Mutating a nanobody against an Asgard group CENP-V/GFA domain protein

The starting design was a nanobody of 118 residues, modelled against a CENP-V/GFA domain-containing protein from the Asgard group, possibly a single domain of it. All structures and binding effects described here were computed, and none should be taken as a laboratory result.

Target sequence: MVDITINYLDCCDKPSLYTVKVIYESNHDLESLRICRNCGAYWFYRFHEYVSFYGDDDITVWYSPLTKDEAERIENAEDRPELSFLKNRESFMEDSQGVKKVKGQPDFPWS

Starting binder sequence: QVQLVESGGGLVQAGGSLRLSCVVSGSLTESSRLGWYRQAPGKQRELVAAITGYGSTDYVDSVKGRFTISKDNAKKTVYLQMNSLKPEDTADYFCNLRDGDSVRLRVWGQGTQVTVSS

Computed backbone of the complex, before any changes:
């Protein structure tokens, strides 16, 4: 996989994310464990696509910071791990309107 | 920056086959979502088939079993193999790119016409 620069993350001066593990993937969802290869910070990445019948689907992504212990637990899990600990984790959210900080992220793929 | 170029459309008899191609100029990621949409005259554009960065696919019910979406990452090309074509498949077909690593990126191709005669 290729490193992806996400300039609005605050783990270092030039965040460069690499995917360590894909946790869940479908047409409308992606969950992955990512590491910044410039500073070693771990991030939980969530992508969700809100479907539009006109082909202009609204994509929203979240980046939730992880501790090393949380990242290791996710990396070592055999199945999709329990993620409720992210419910109130301050996270970055990006959609077509821009980037903002939010508390947590939705628990897809239930939606 | 990123451009999508479709090809492969044309006139075909009912029951026939066509293969559409969409060449992507630019980089794709695991968060890239590529799809084929179609628009018949007087109708709204609809999703036909979609493919993810890891190869998961989805199809509208009316084409399941007849159409196959695929990609060639080395050629940065997505394909739509259309078999058992019906007159109701007649439409302009458009390639679309969305990307979770570039959330505001929305790219549409110019379209390629498919006409299925009875």
């Amino acid at each position: 996989m290729v490193d992806i620069t996400i300039n609005y993350l605050d783990c270092c001066d030039k965040p460069s994310l690499y995917t360590v593990k894909v946790i869940y993937e479908s047409n409308h969802d992606l969950e992955s464990l990512r590491i910044c290869r410039n500073c070693g910070a771990y991030w939980f990445y969530r992508f969700h696509e809100y479907v539009s019948f006109y082909g202009d689907d609204d994509i929203t992504v979240w980046y939730s910071p992880l501790t090393k212990d949380e990242a290791e637990r996710i990396e070592n899990a055999e199945d999709r791990p329990e993620l409720s600990f992210l419910k109130n984790r301050e996270s970055f959210m990006e959609d077509s309107q821009g980037v903002k900080k939010v508390k947590g992220q939705p628990d897809f793929p239930w939606s | 920056q990123v451009q999508l170029v479709e090809s492969g459309g044309g006139l075909v008899q009912a029951g026939g086959s066509l293969r559409l191609s969409c060449v992507v100029s630019g980089s794709l990621t695991e968060s890239s979502r590529l799809g084929w949409y179609r628009q018949a005259p007087g109708k709204q554009r609809e999703l036909v088939a979609a493919i993810t960065g890891y190869g998961s696919t989805d199809y509208v019910d009316s084409v399941k079993g007849r159409f196959t979406i695929s990609k060639d990452n080395a050629k940065k090309t997505v394909y739509l193999q259309m078999n058992s074509l019906k007159p109701e498949d007649t439409a302009d077909y458009f390639c679309n790119l969305r990307d979770g690593d570039s959330v505001r990126l929305r790219v549409w191709g110019q379209g390629t016409q498919v006409t299925v005669s009875s």

Residues were numbered sequentially along each chain, not by an antibody scheme. The binder engaged the target with all three complementarity-determining regions (CDRs). CDR1 lay against target Ile4, Arg34 and Tyr45 and reached the backbone around Asn27. CDR2 gathered around target Glu25, while CDR3 stretched from target Ile4 to Glu49, Ile59 and Val61. Framework residues met the target loop bearing Tyr54 and Gly55. Each round mutated the binder and compared the variant with the parent sequence, the best design up to that point.

Round 1. The mutations were p.Thr52Asp and p.Val103Ile. Binder Thr52 had hydrogen-bonded to target Glu25 and packed against it and Asn27, while Val103 had rested on target Ile59, Val61, Glu94 and Asp95. Compared with the parent sequence, the pair produced much looser predicted binding. The variant could not be placed confidently on the target. Aspartate may have repelled Glu25, or isoleucine crowded a site suited to valine.

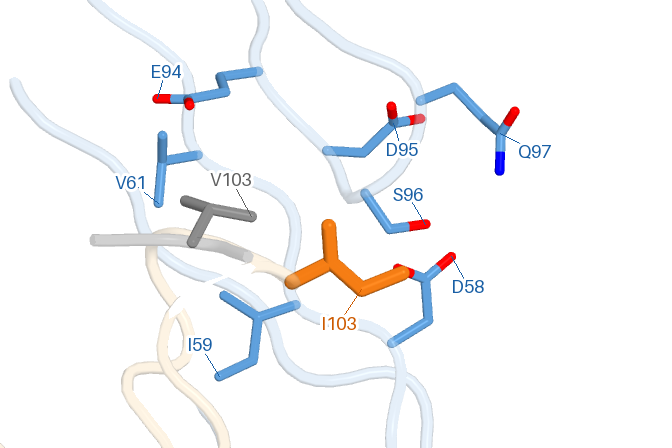
The p.Val103Ile mutation, overlaid on the parent pose near target Ile59, Val61, Glu94 and Asp95, with the old side chain gray, the new one orange and target residues blue. The close-ups each come from a single predicted structure, whose polar contacts are dashed; the text counts only contacts that most of the models share.

Round 2. Here p.Ser31Gly removed a hydroxyl that had hydrogen-bonded to target Arg34 and Tyr45, and p.Thr52Arg replaced the threonine beside target Glu25. If both were made, binding would probably be severely compromised. No reliable pose emerged. Although arginine complements glutamate in charge, it may have been too long for so close a contact, and glycine could not supply the serine's side-chain bonds.

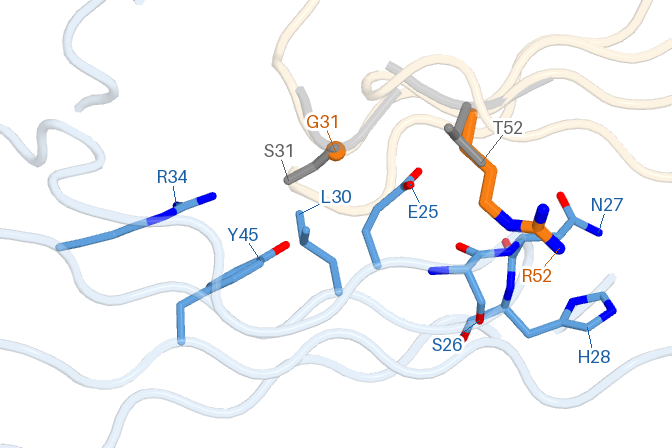
The p.Ser31Gly and p.Thr52Arg mutations, overlaid on the parent pose near target Glu25, Asn27, Arg34 and Tyr45.

Round 3. The p.Gly53Leu and p.Asn96Arg variant altered two binder residues that had only grazed target Glu25 and Gly55, respectively. It was predicted to be neither appreciably stronger nor weaker than the parent sequence, and was not retained. Leu53 found no lasting partner, whereas Arg96 formed salt bridges with target Asp56 and Asp57. Binder Arg33 and Ile51 gained contacts with target Asn27, but framework Tyr37 and Trp108 lost their packing on target Gly55. Gains and losses may have cancelled.

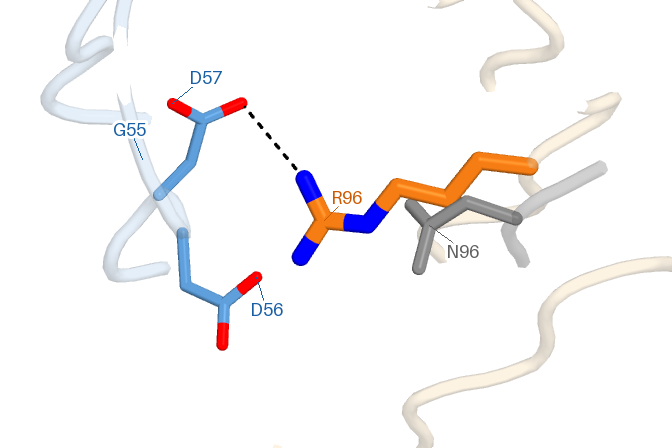
The p.Asn96Arg mutation beside target Gly55, Asp56 and Asp57.

Round 4. Binder Glu30, which had a hydrogen bond to target Thr19 and a salt bridge with Arg34, underwent p.Glu30Ala. Alongside it, p.Arg106Leu replaced a hydrogen-bond partner of the target Asp57 backbone. Together they greatly impaired predicted binding, leaving the binder's position uncertain. Neither nonpolar side chain could make the original bonds, so either loss might have been responsible.

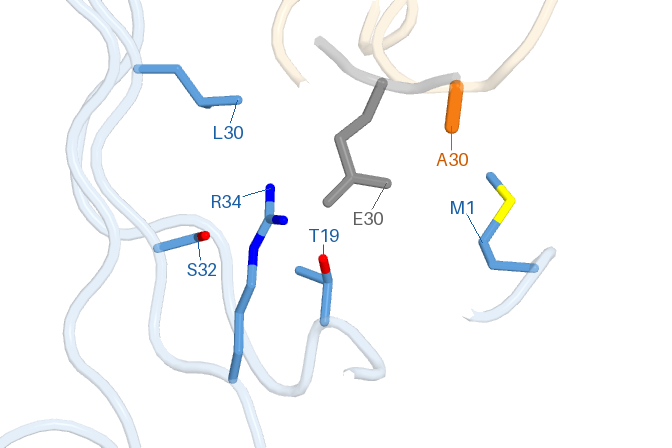
The p.Glu30Ala mutation near target Thr19 and Arg34.

Round 5. The p.Ser31Thr mutation added a methyl group beside target Arg34 and Tyr45, while p.Asp101Leu replaced a residue that had packed on target Ile4 and paired with Arg34. Relative to the parent sequence, modelled binding was far looser, with no dependable complex. Leucine might have suited Ile4 but could not form the salt bridge, and threonine's branch may have hindered its hydroxyl.

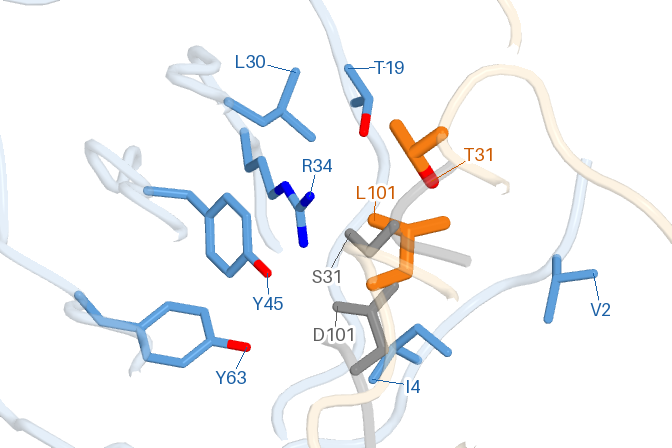
The p.Ser31Thr and p.Asp101Leu mutations near target Ile4, Arg34 and Tyr45.

Round 6. The next pair was p.Tyr54His and p.Gly100Met. Binder Tyr54 had packed against target Met1, Val22 and Glu25, and the Gly100 backbone had hydrogen-bonded to target Tyr45. With these mutations, binding would probably be badly compromised. The model settled on no clear arrangement. Histidine offered a smaller, more polar ring, and methionine may have obstructed the close approach that glycine allowed.

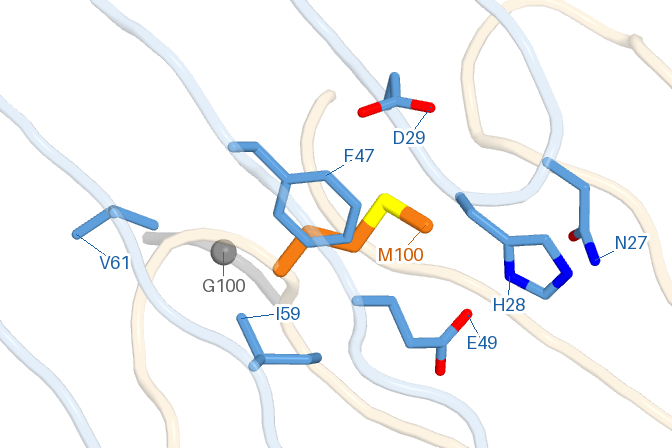
The p.Gly100Met mutation, overlaid on the parent pose near target Phe47, Glu49, Ile59 and Val61.

Round 7. This variant combined p.Ser31Tyr, at the serine bonded to target Arg34 and Tyr45, with p.Asn96Arg, at the fringe of target Gly55. It was predicted to be much the weaker binder and lacked a trustworthy pose. Because Arg96 had been tolerated in round 3, albeit with a different partner, suspicion fell mainly on tyrosine, whose ring probably did not fit the serine's space.

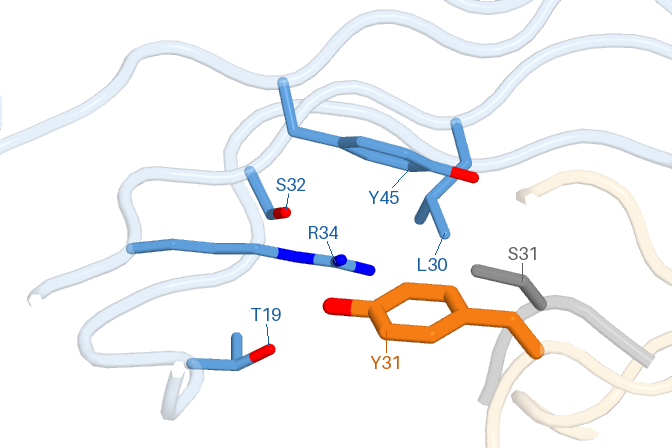
The p.Ser31Tyr mutation, overlaid on the parent pose near target Leu30, Arg34 and Tyr45.

Round 8. Two CDR3 arginines were replaced through p.Arg98Tyr and p.Arg106Asn. The first had formed a salt bridge with target Glu49 and packed against it and Ile59; the second had bonded to the target Asp57 backbone. The mutations sharply impaired computed binding, and no convincing pose remained. Removing two positive charges plausibly spoiled the match to this acidic part of the target.

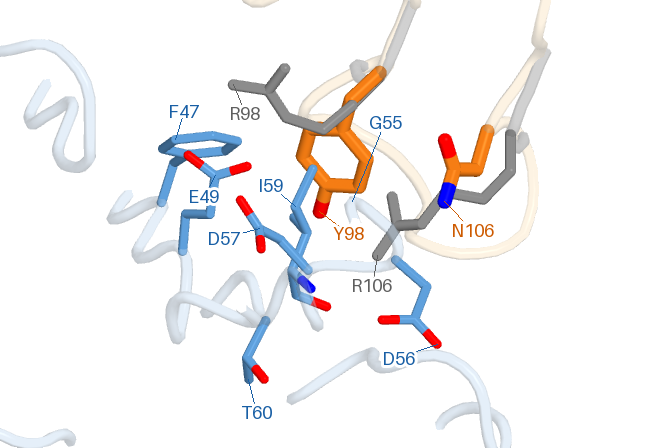
The p.Arg98Tyr and p.Arg106Asn mutations, overlaid on the parent pose near target Glu49, Asp57 and Ile59.

Round 9. In p.Arg33Trp, the binder exchanged an arginine that had packed on target Phe47 and hydrogen-bonded to the backbone of Ser26, Asn27 and Asp29. It was joined by p.Tyr54Phe, at the ring against target Met1, Val22 and Glu25. The combination produced far looser predicted binding than the parent sequence, without a settled placement. Tryptophan could hardly reproduce arginine's several hydrogen bonds, although the missing tyrosine hydroxyl might also have mattered.

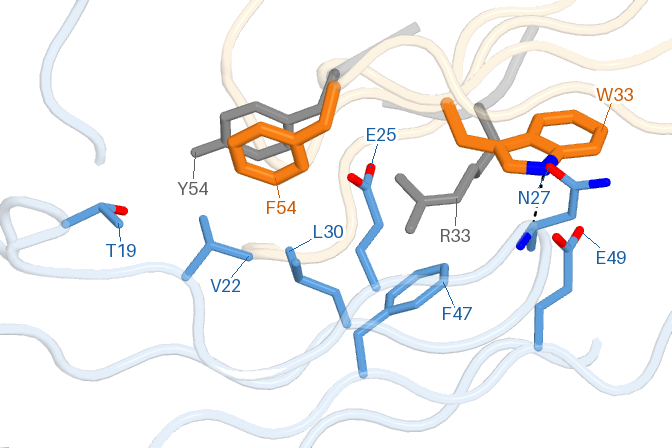
The p.Arg33Trp and p.Tyr54Phe mutations near target Val22, Glu25, Asn27 and Phe47.

Round 10. The p.Ser31Pro mutation replaced the partner of target Arg34 and Tyr45, and p.Asp58Glu lengthened a binder side chain that had packed on target Asn27. Were both made, binding would be expected to suffer greatly. The modelled complex was unreliable. Proline lacks a hydroxyl and constrains the backbone, so it may have distorted CDR1, but a contribution from glutamate could not be excluded.

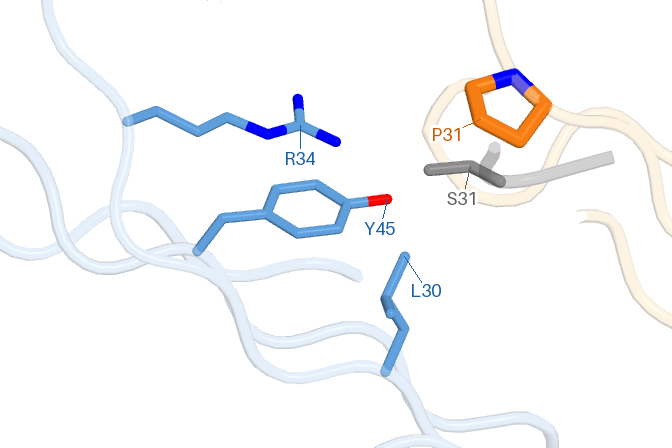
The p.Ser31Pro mutation, overlaid on the parent pose near target Leu30, Arg34 and Tyr45.

Round 11. The p.Tyr54Trp and p.Gly100Ser variant enlarged both the ring against target Met1, Val22 and Glu25 and the residue whose backbone met target Tyr45. It was by far the weaker binder in the prediction, and its orientation was unresolved. Either site may have been too confined for the additional atoms.

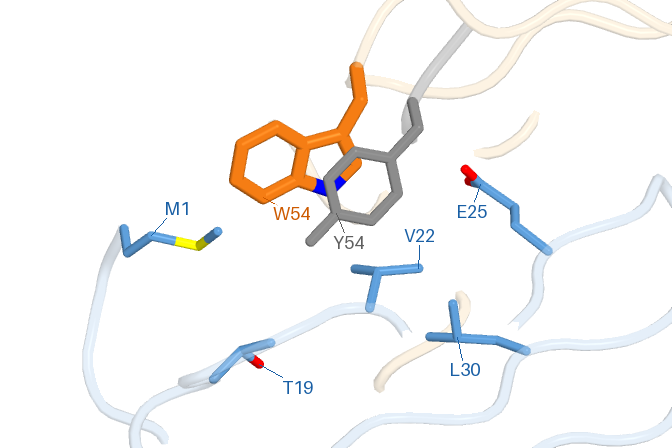
The p.Tyr54Trp mutation near target Met1, Val22, Glu25 and Leu30.

Round 12. Binder Thr52 and Ser56, both hydrogen-bonded to target Glu25, were changed by p.Thr52Leu and p.Ser56Asn. Their introduction severely impaired modelled binding and yielded no credible pose. Leucine cannot donate a side-chain hydrogen bond, and asparagine does so with a different reach. Together with rounds 1 and 2, this suggested that Glu25 was best served by short hydroxyl-bearing residues.

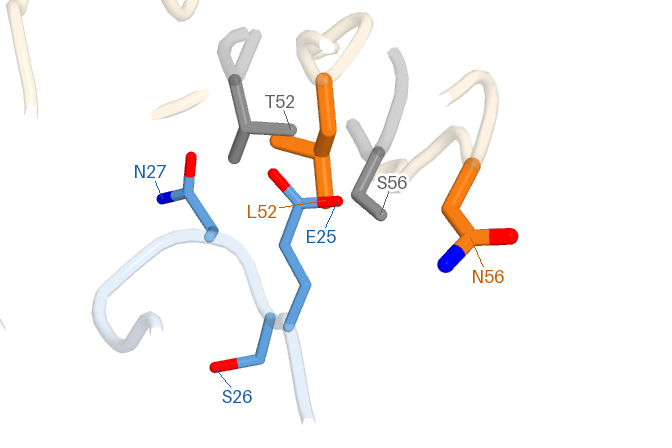
The p.Thr52Leu and p.Ser56Asn mutations beside target Glu25, Ser26 and Asn27.

Round 13. Aromatic rings were introduced by p.Ser56Tyr and p.Gly100Phe, where the binder had bonded to target Glu25 and Tyr45, respectively. Against the parent sequence, they produced much looser computed binding, and the binder could not be positioned with confidence. Tyrosine probably carried its hydroxyl too far out, while phenylalanine may have displaced the CDR3 backbone.

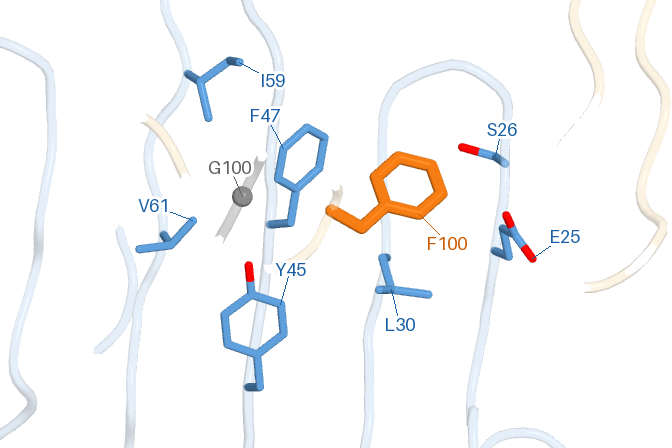
The p.Gly100Phe mutation near target Leu30, Tyr45, Phe47 and Val61.

Round 14. The p.Ser31Thr and p.Gly100Leu mutations altered two binder residues that had both bonded to target Tyr45, the serine also reaching Arg34. With this pair, binding would probably be heavily compromised. Again there was no dependable pose. Every replacement of Gly100 had added bulk and accompanied a large predicted loss, consistent with limited room, although none had been tested alone.

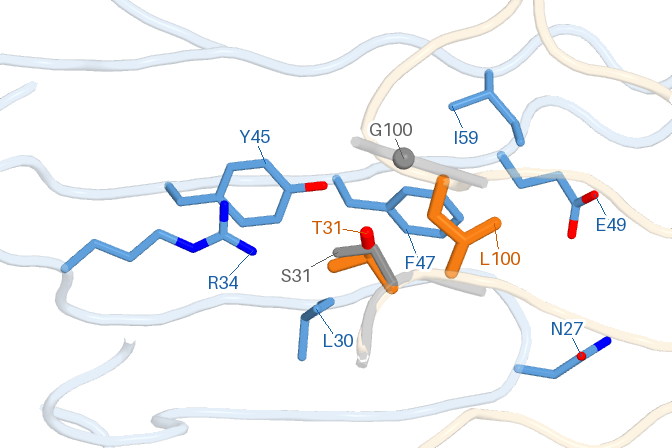
The p.Ser31Thr and p.Gly100Leu mutations, overlaid on the parent pose near target Arg34, Tyr45 and Phe47.

Round 15. The p.Glu30Asp mutation shortened the acid bonded to target Thr19 and Arg34, and p.Gly53Phe placed a ring where the binder had scarcely met target Glu25. The variant was predicted to be the stronger binder and became the parent sequence. Asp30 preserved both polar interactions, and both new residues packed against target Met1. The gain plausibly came from covering that methionine while retaining the salt bridge. Leucine at position 53 had made no such contact in round 3, but the shares of Phe53 and Asp30 could not be separated.

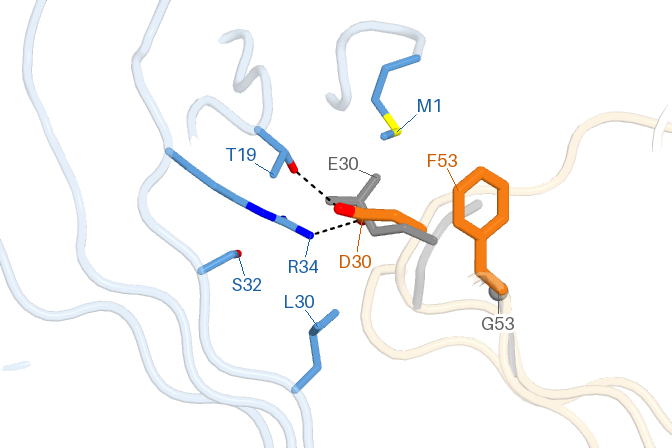
The p.Glu30Asp and p.Gly53Phe mutations near target Met1, Thr19 and Arg34.

Round 16. The new parent received p.Ser102Arg and p.Arg104Asn. Binder Ser102 had had no persistent target contact, whereas Arg104 had packed on target Ser96 and hydrogen-bonded to its backbone. The pair improved predicted binding and was retained. Arg102 packed against target Ile4, presumably through its aliphatic stem, and binder Ser27 gained contact with target Val2. Asn104 only brushed target Asp95 and Ser96. Added packing near the target's N-terminus may have outweighed the lost hydrogen bond, though neither mutation was isolated.

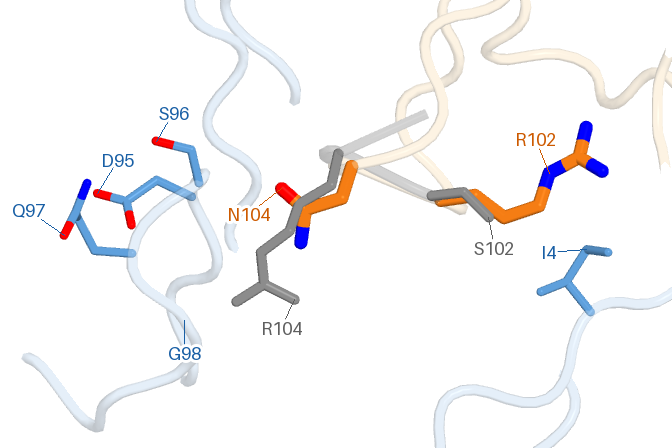
The p.Ser102Arg and p.Arg104Asn mutations near target Ile4, Asp95 and Ser96.

The best design overall carried p.Glu30Asp, p.Gly53Phe, p.Ser102Arg and p.Arg104Asn. It was predicted to bind far better than the starting design, although its interface was modelled with only moderate confidence.

Final binder sequence: QVQLVESGGGLVQAGGSLRLSCVVSGSLTDSSRLGWYRQAPGKQRELVAAITFYGSTDYVDSVKGRFTISKDNAKKTVYLQMNSLKPEDTADYFCNLRDGDRVNLRVWGQGTQVTVSS

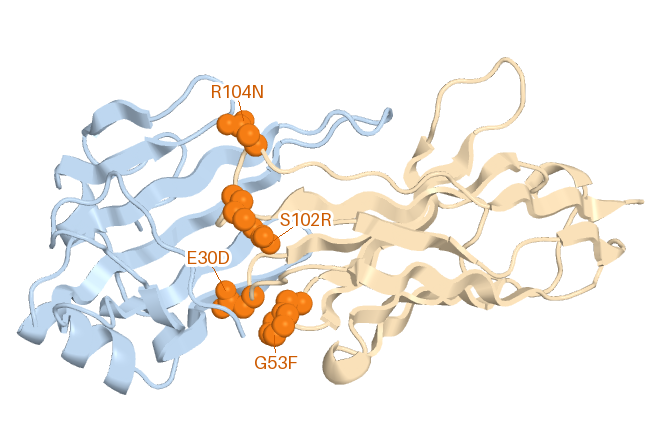
The final complex, with the target pale blue, the binder pale orange and side chains differing from the start shown as orange spheres.

Because mutations always came in pairs, the preferences at individual positions remained inferences. The predictions favored acids at binder positions 30 and 101 for target Arg34, and short hydroxyl-bearing residues at 52 and 56 for target Glu25. They favored keeping binder Arg33 against the target backbone around Asn27, and Arg98 and Arg106 against the acidic surface of target Glu49, Asp56 and Asp57. Binder Tyr54 and Val103 supplied packing, and Gly100 allowed the backbone to reach target Tyr45. Binder Ser31 was also best left alone, although its hydrogen bonds were not evident in the final model.

Predicted losses accompanied added bulk at binder position 100, removal of salt-bridging charges and replacement of the hydroxyl-bearing residues around target Glu25. What the predictions rewarded was a preserved polar core with more packing on target Met1, Val2 and Ile4, here including an aromatic ring at binder position 53 and a long side chain at 102.